# A minibinder against chloramphenicol acetyltransferase

The target is a chloramphenicol acetyltransferase from the Bacteroidota/Chlorobiota group, a type of enzyme that inactivates the antibiotic chloramphenicol.

Target sequence: MRKKINFETWNRKDHFNFFNQMEEPFHGVCVNLDCTLAYRKAKDMNVSFFSFYLHKTLRAVNEIENFRYRIIDDDVYVFDCIDASATVLRSDKTFGFSYVPFTADLLAFDALLKIEMARIETTTGIFTTDYPDNLIHFSVLPWLHFTSLSHARSFSWPDSCPKISFGKMISILDQKVMPVSVHVHHGLVDGYHVGLFLNRLQELFDEQ

Starting binder, 66 residues: HRRGWRLYLAVAMGRDPDGKYRAFAAPFEMPPAEATPETLARRGLRELERAYPGIVVEGERVILKN

A model of the two together, with the target as the first chain:
């Protein structure tokens, strides 16, 4: 379900108009997340760490209205729910985009993600199905512990879709850390909202 | 639910009657003595088809619920 934003009454009208006209309206940050408790929790629950952190990320996204805005045909919409489209690497080292709807139940989400990963393995190409507009695009780079990341702009996807990337988790002393990159359309999402998202995500990683 | 029976959830990716790619879920109960990977899968598919007439299942798993 989506609702069209009324520009005439929208408190971000000026911010949106200012940033949307720029050649590069996206901005972002890269940070490390402390995954020590999250990694242990996922193992204890017999859930893949990928399913675990993807689910926590979708929860955090869905809690922040600014991450649920999308530009469609020159209008702005807010969606009630945001789903996942993560890159999945096949045995032949090509990737395809998955689609997994958000479910509150982590075990159900893990099962759906496993089904989708198996499907992607049997497909070819980047686009493997019909994708809805209410997505977050996730890139998973498990071989790379990045400190900075640039994203290619895609004209095949909605220009407003947030881009969230995860890198290689590494061990430092008694901690496990994983880099996360968040790039968002500045007309829709400010640094304040990115900060809320990252703080919330770390809280969800630390929940028992 | 019945004493000794376990609650399961069948989850699937598939297409609705309009051809749209969606996730689906259907709960069911089964006695532990009857639960094998084969019987769980067969029962899960039947419950999904009952709950969502016209579904085309493209992948399915059955999970144990607490």

The site comprises a helical stretch of the target, from L107 to R119, and loop residues Y99, P101, T103, D105, T129 and D130. The binder faces it with three β-strands. All structures and outcomes here come from computation, not measurement.

## 1. R61L

Binder R61, on the third strand, lies against target A111, K114 and I115. Replacing it with leucine is predicted to diminish binding.

L61 finds no lasting contact. Binder V62 and L64 now meet the helix, while I63 leaves target L107 and K65 loses its salt bridge to target D105, suggesting that the strand has shifted.

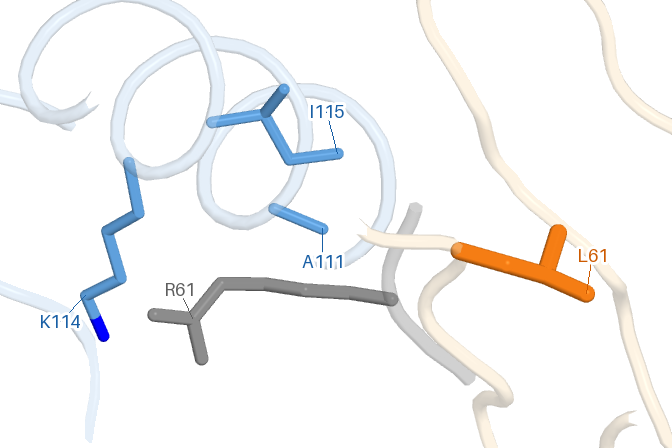
R61L beside target A111, K114 and I115, with the old side chain gray, the new one orange and target residues blue. In every panel, a dashed line is a polar contact in that particular model; the discussion ignores those that don't recur across predictions.

## 2. A23Q/G59V

Binder A23, on the second strand, rests on target P101 and L112, and G59 grazes target I115. The mutant is far less likely to bind, by the model.

No reliable complex emerges. Glutamine may crowd a snug nonpolar spot, but valine could also be responsible.

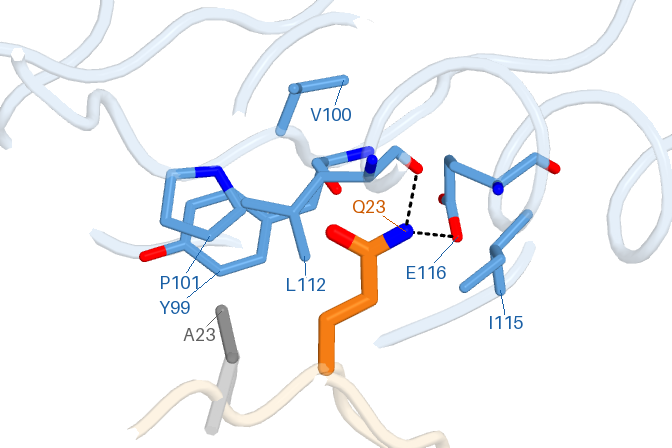
A23Q among target Y99, P101, L112 and I115.

## 3. P37K/R61L

The leucine substitution at the A111/K114/I115 patch returns with a change at binder P37, a helix residue with no regular target contact. Predicted affinity decreases sharply.

The model cannot place this mutant with confidence. It fares worse than R61L alone, perhaps because losing proline disturbs the binder's fold.

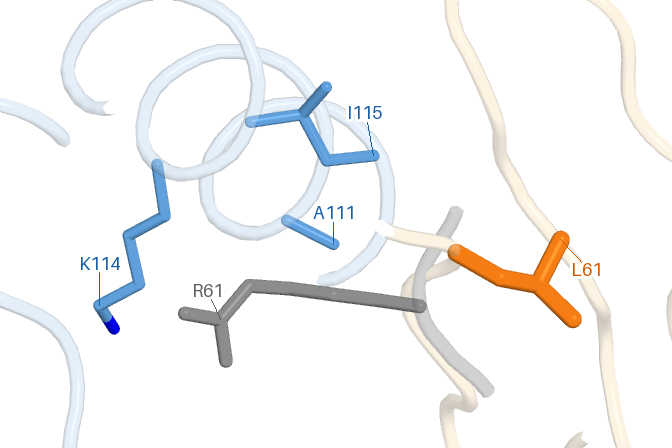
R61L overlaid on the working design's pose, near target A111, K114 and I115.

## 4. A25F

Binder A25, on the second strand, has no persistent contact with the target. With phenylalanine here, the mutant underperforms badly in silico.

Its placement is uncertain, so there are no dependable contacts to explain the loss.

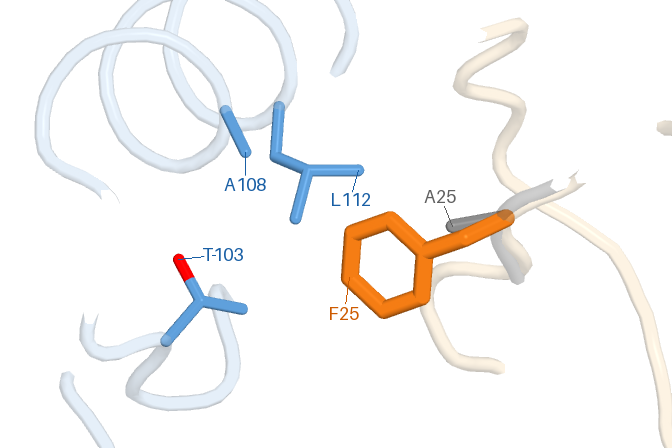
A25F overlaid on the working design's pose, near target T103, A108 and L112.

## 5. A23I/K65N

Binder A23 touches target P101 and L112, while K65, in a loop, pairs with target D105. Together the changes are predicted to diminish binding greatly.

No convincing arrangement results. Isoleucine may be too bulky, and neutral asparagine cannot form a salt bridge; their effects cannot be separated.

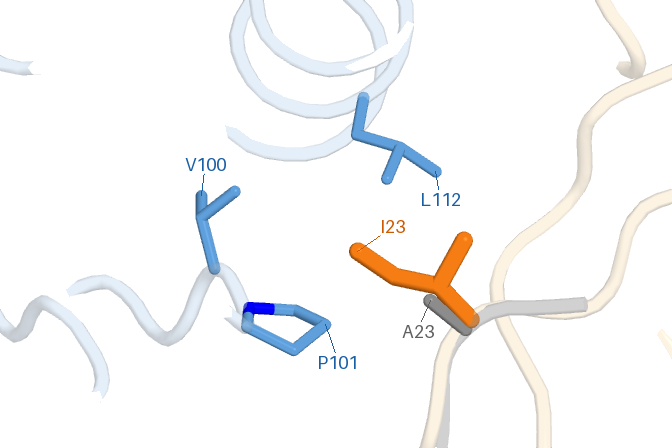
A23I overlaid on the working design's pose, near target V100, P101 and L112.

## 6. D18E

Binder D18 sits in a loop and makes no sustained target contact. Lengthening it to glutamate leaves the binder much less likely to bind, by the model.

The complex becomes uncertain, and interface contacts do not explain why.

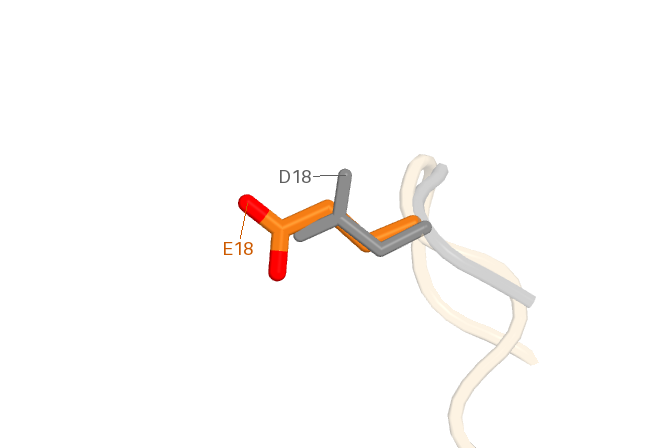
D18E overlaid on the working design's pose, with no target residue close enough to draw.

## 7. A12Q

Binder A12, on the first strand, only brushes target L112 and I115. Predicted affinity decreases steeply with glutamine.

The model settles on no trustworthy placement. A long polar side chain may fit poorly here, against either the target or the binder's own structure.

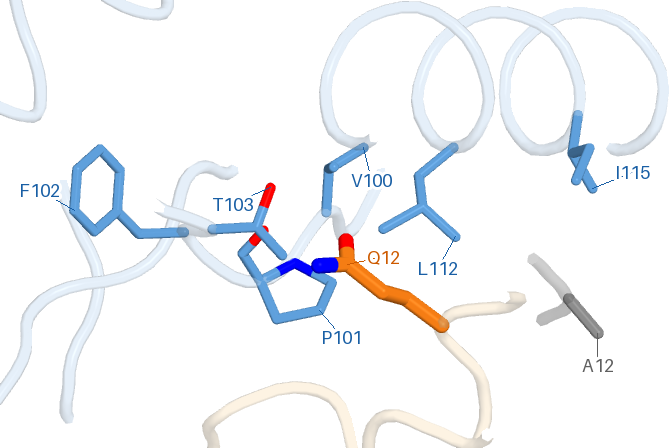
A12Q overlaid on the working design's pose, near target P101, F102, L112 and I115.

## 8. L9N/A12S

On the binder's first strand, L9 skims target A108, and A12 skims L112 and I115. This mutant underperforms by a wide margin in silico.

Its position on the target is unresolved. Both changes add polarity near nonpolar surface, and either could be costly.

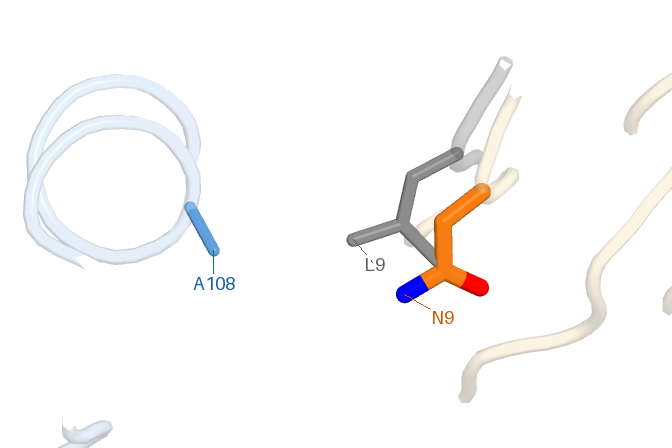
L9N overlaid on the working design's pose, near target A108.

## 9. E60M/R61L

Binder E60 has marginal contact with target I115, and R61 lies on A111, K114 and I115. The pair is predicted to boost binding greatly, and this mutant becomes the working design.

M60 still only grazes I115, but L61 now holds arginine's former contacts, a suitable setting for a nonpolar side chain. Since R61L alone was unfavorable, methionine makes the difference, possibly by keeping the strand seated. E60M alone is untested.

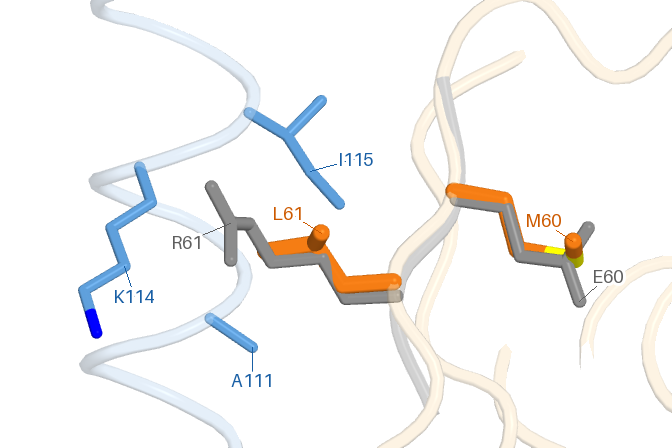
E60M/R61L beside target A111, K114 and I115.

## 10. K20H

Binder K20, on the second strand, lightly touches target D130. Predicted affinity is essentially unchanged with histidine, and the working design keeps lysine.

H20 has no consistent target contact, so the lysine's approach to D130 probably contributes little.

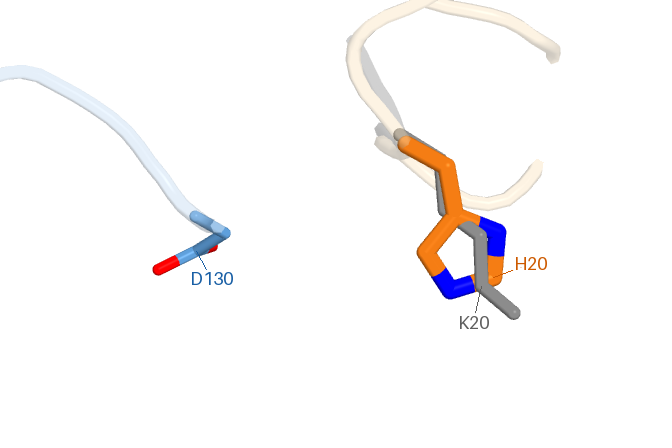
K20H near target D130.

## 11. A12G

Binder A12, at the fringe of target L112 and I115, loses its methyl group. The mutant is less likely to bind, by the model.

G12 keeps the same faint contacts, but glycine may loosen the strand. Given the glutamine result, alanine seems to balance small size with backbone stability.

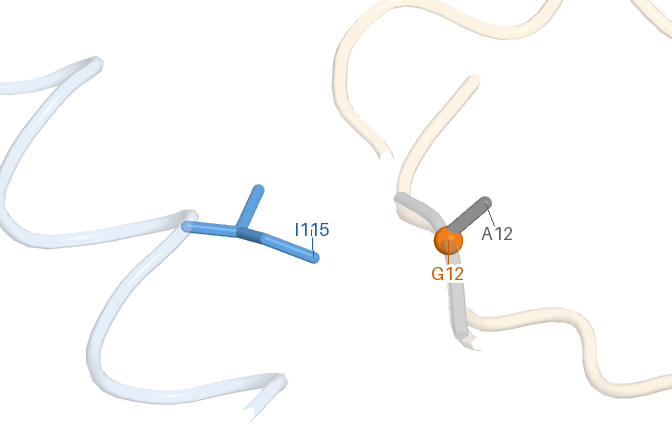
A12G near target I115.

## 12. A25F

Binder A25, still without a regular target partner, is changed to phenylalanine again, now alongside M60 and L61. The mutant outperforms the working design in silico and replaces it.

F25 reaches target T103, A108 and L112, plausibly covering nonpolar surface that alanine left open. The same change was strongly unfavorable in the starting binder, so its value appears to depend on E60M/R61L.

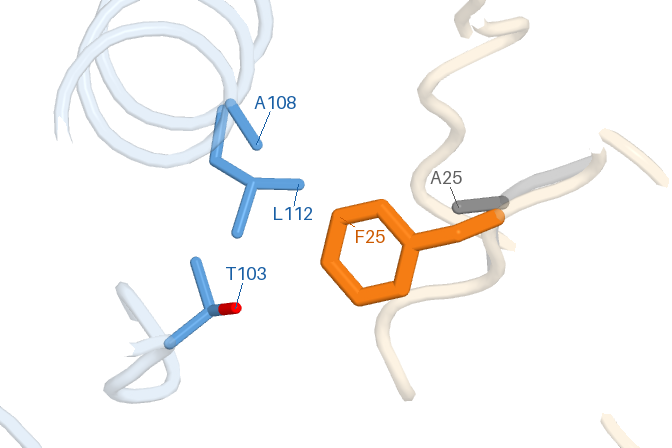
A25F beside target T103, A108 and L112.

## 13. L9H

Binder L9 makes glancing contact with target D105 and A108. Histidine is predicted to diminish binding severely.

H9 retains only the light touch on D105. That small loss hardly explains the outcome; leucine may also support the binder's structure, consistent with the L9N/A12S result.

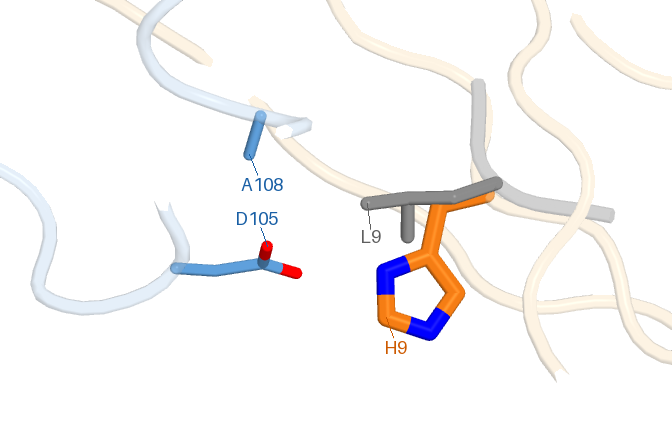
L9H near target D105 and A108.

## 14. M13R/G59A

Binder M13, on the first strand, nestles among target Y99, P101, L112 and I115, while G59 grazes I115. Predicted affinity decreases substantially.

R13 hydrogen-bonds to the Y99 backbone and still meets P101, L112 and I115; A59 remains marginal. However, binder R15 loses its hydrogen bond to target T129 and salt bridge to D130, and binder Y21 no longer rests against target E116. A charge in this nonpolar pocket may unsettle its neighbors, though G59A could contribute.

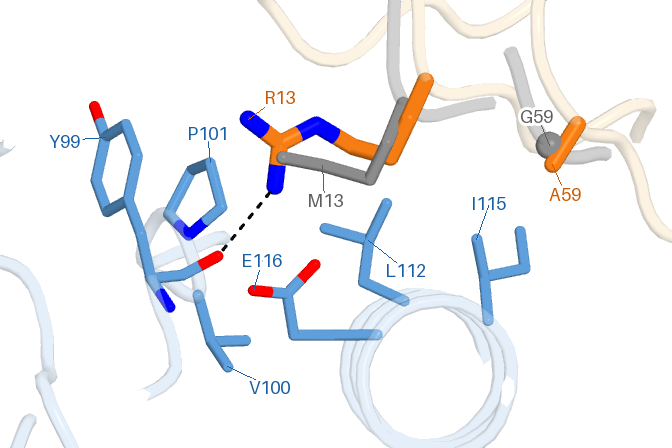
M13R/G59A near target Y99, P101, L112 and I115.

## 15. L61K

Binder L61 covers target A111, K114 and I115. Lysine performs about equally in silico, and leucine stays.

K61 keeps the same partners, probably through its hydrocarbon stem, so a charged tip seems tolerable here.

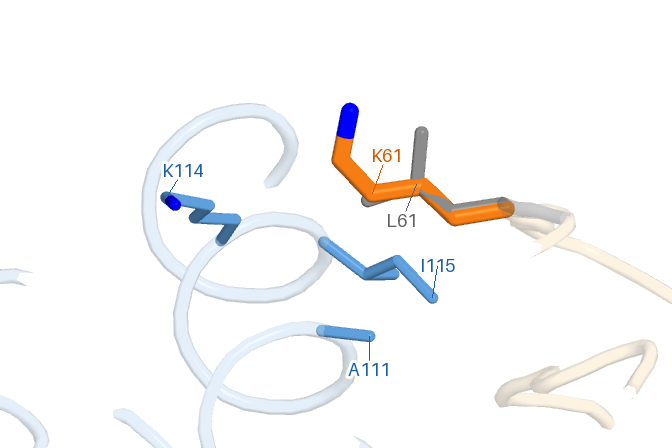
L61K beside target A111, K114 and I115.

## What this target wants

The best design carries A25F/E60M/R61L. Its modelled interface is confident, and it is far more likely to bind than the starting design, by the model.

Final sequence: HRRGWRLYLAVAMGRDPDGKYRAFFAPFEMPPAEATPETLARRGLRELERAYPGIVVEGMLVILKN

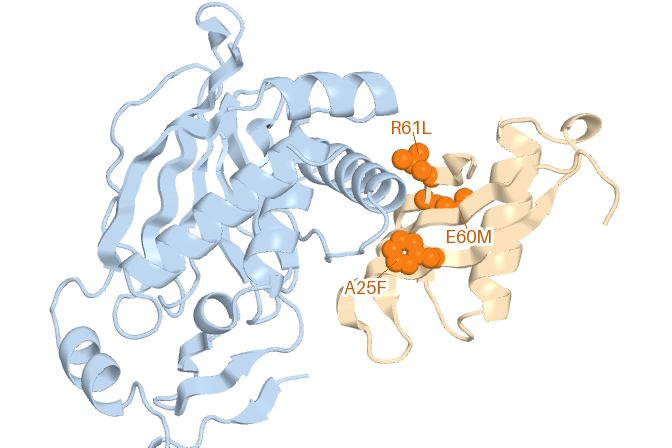
The final complex, with the target pale blue, the binder pale orange and the changed side chains as orange spheres.

The predictions favor a nonpolar center around target L112, formed by binder V11, M13, a small A23 and an aromatic F25. Further along the sheet, binder I63 meets target L107, and position 61 covers A111, K114 and I115 with leucine or lysine. Methionine at 60 is favored alongside L61, and F25 helps only with that pair present.

Polar contacts border this center. Binder Y21 lies against target Y99 and T129 and hydrogen-bonds to E116 and R119, binder R15 engages target T129 and D130, and binder K65 pairs with target D105. None of these is changed in isolation, so their individual worth is unknown.

The predictions argue against replacing binder L9, A12 or D18, despite their scant target contact. Bulk at 23, charge at 13, and the loss of P37, G59 or K65 also look risky, although that evidence comes from paired changes.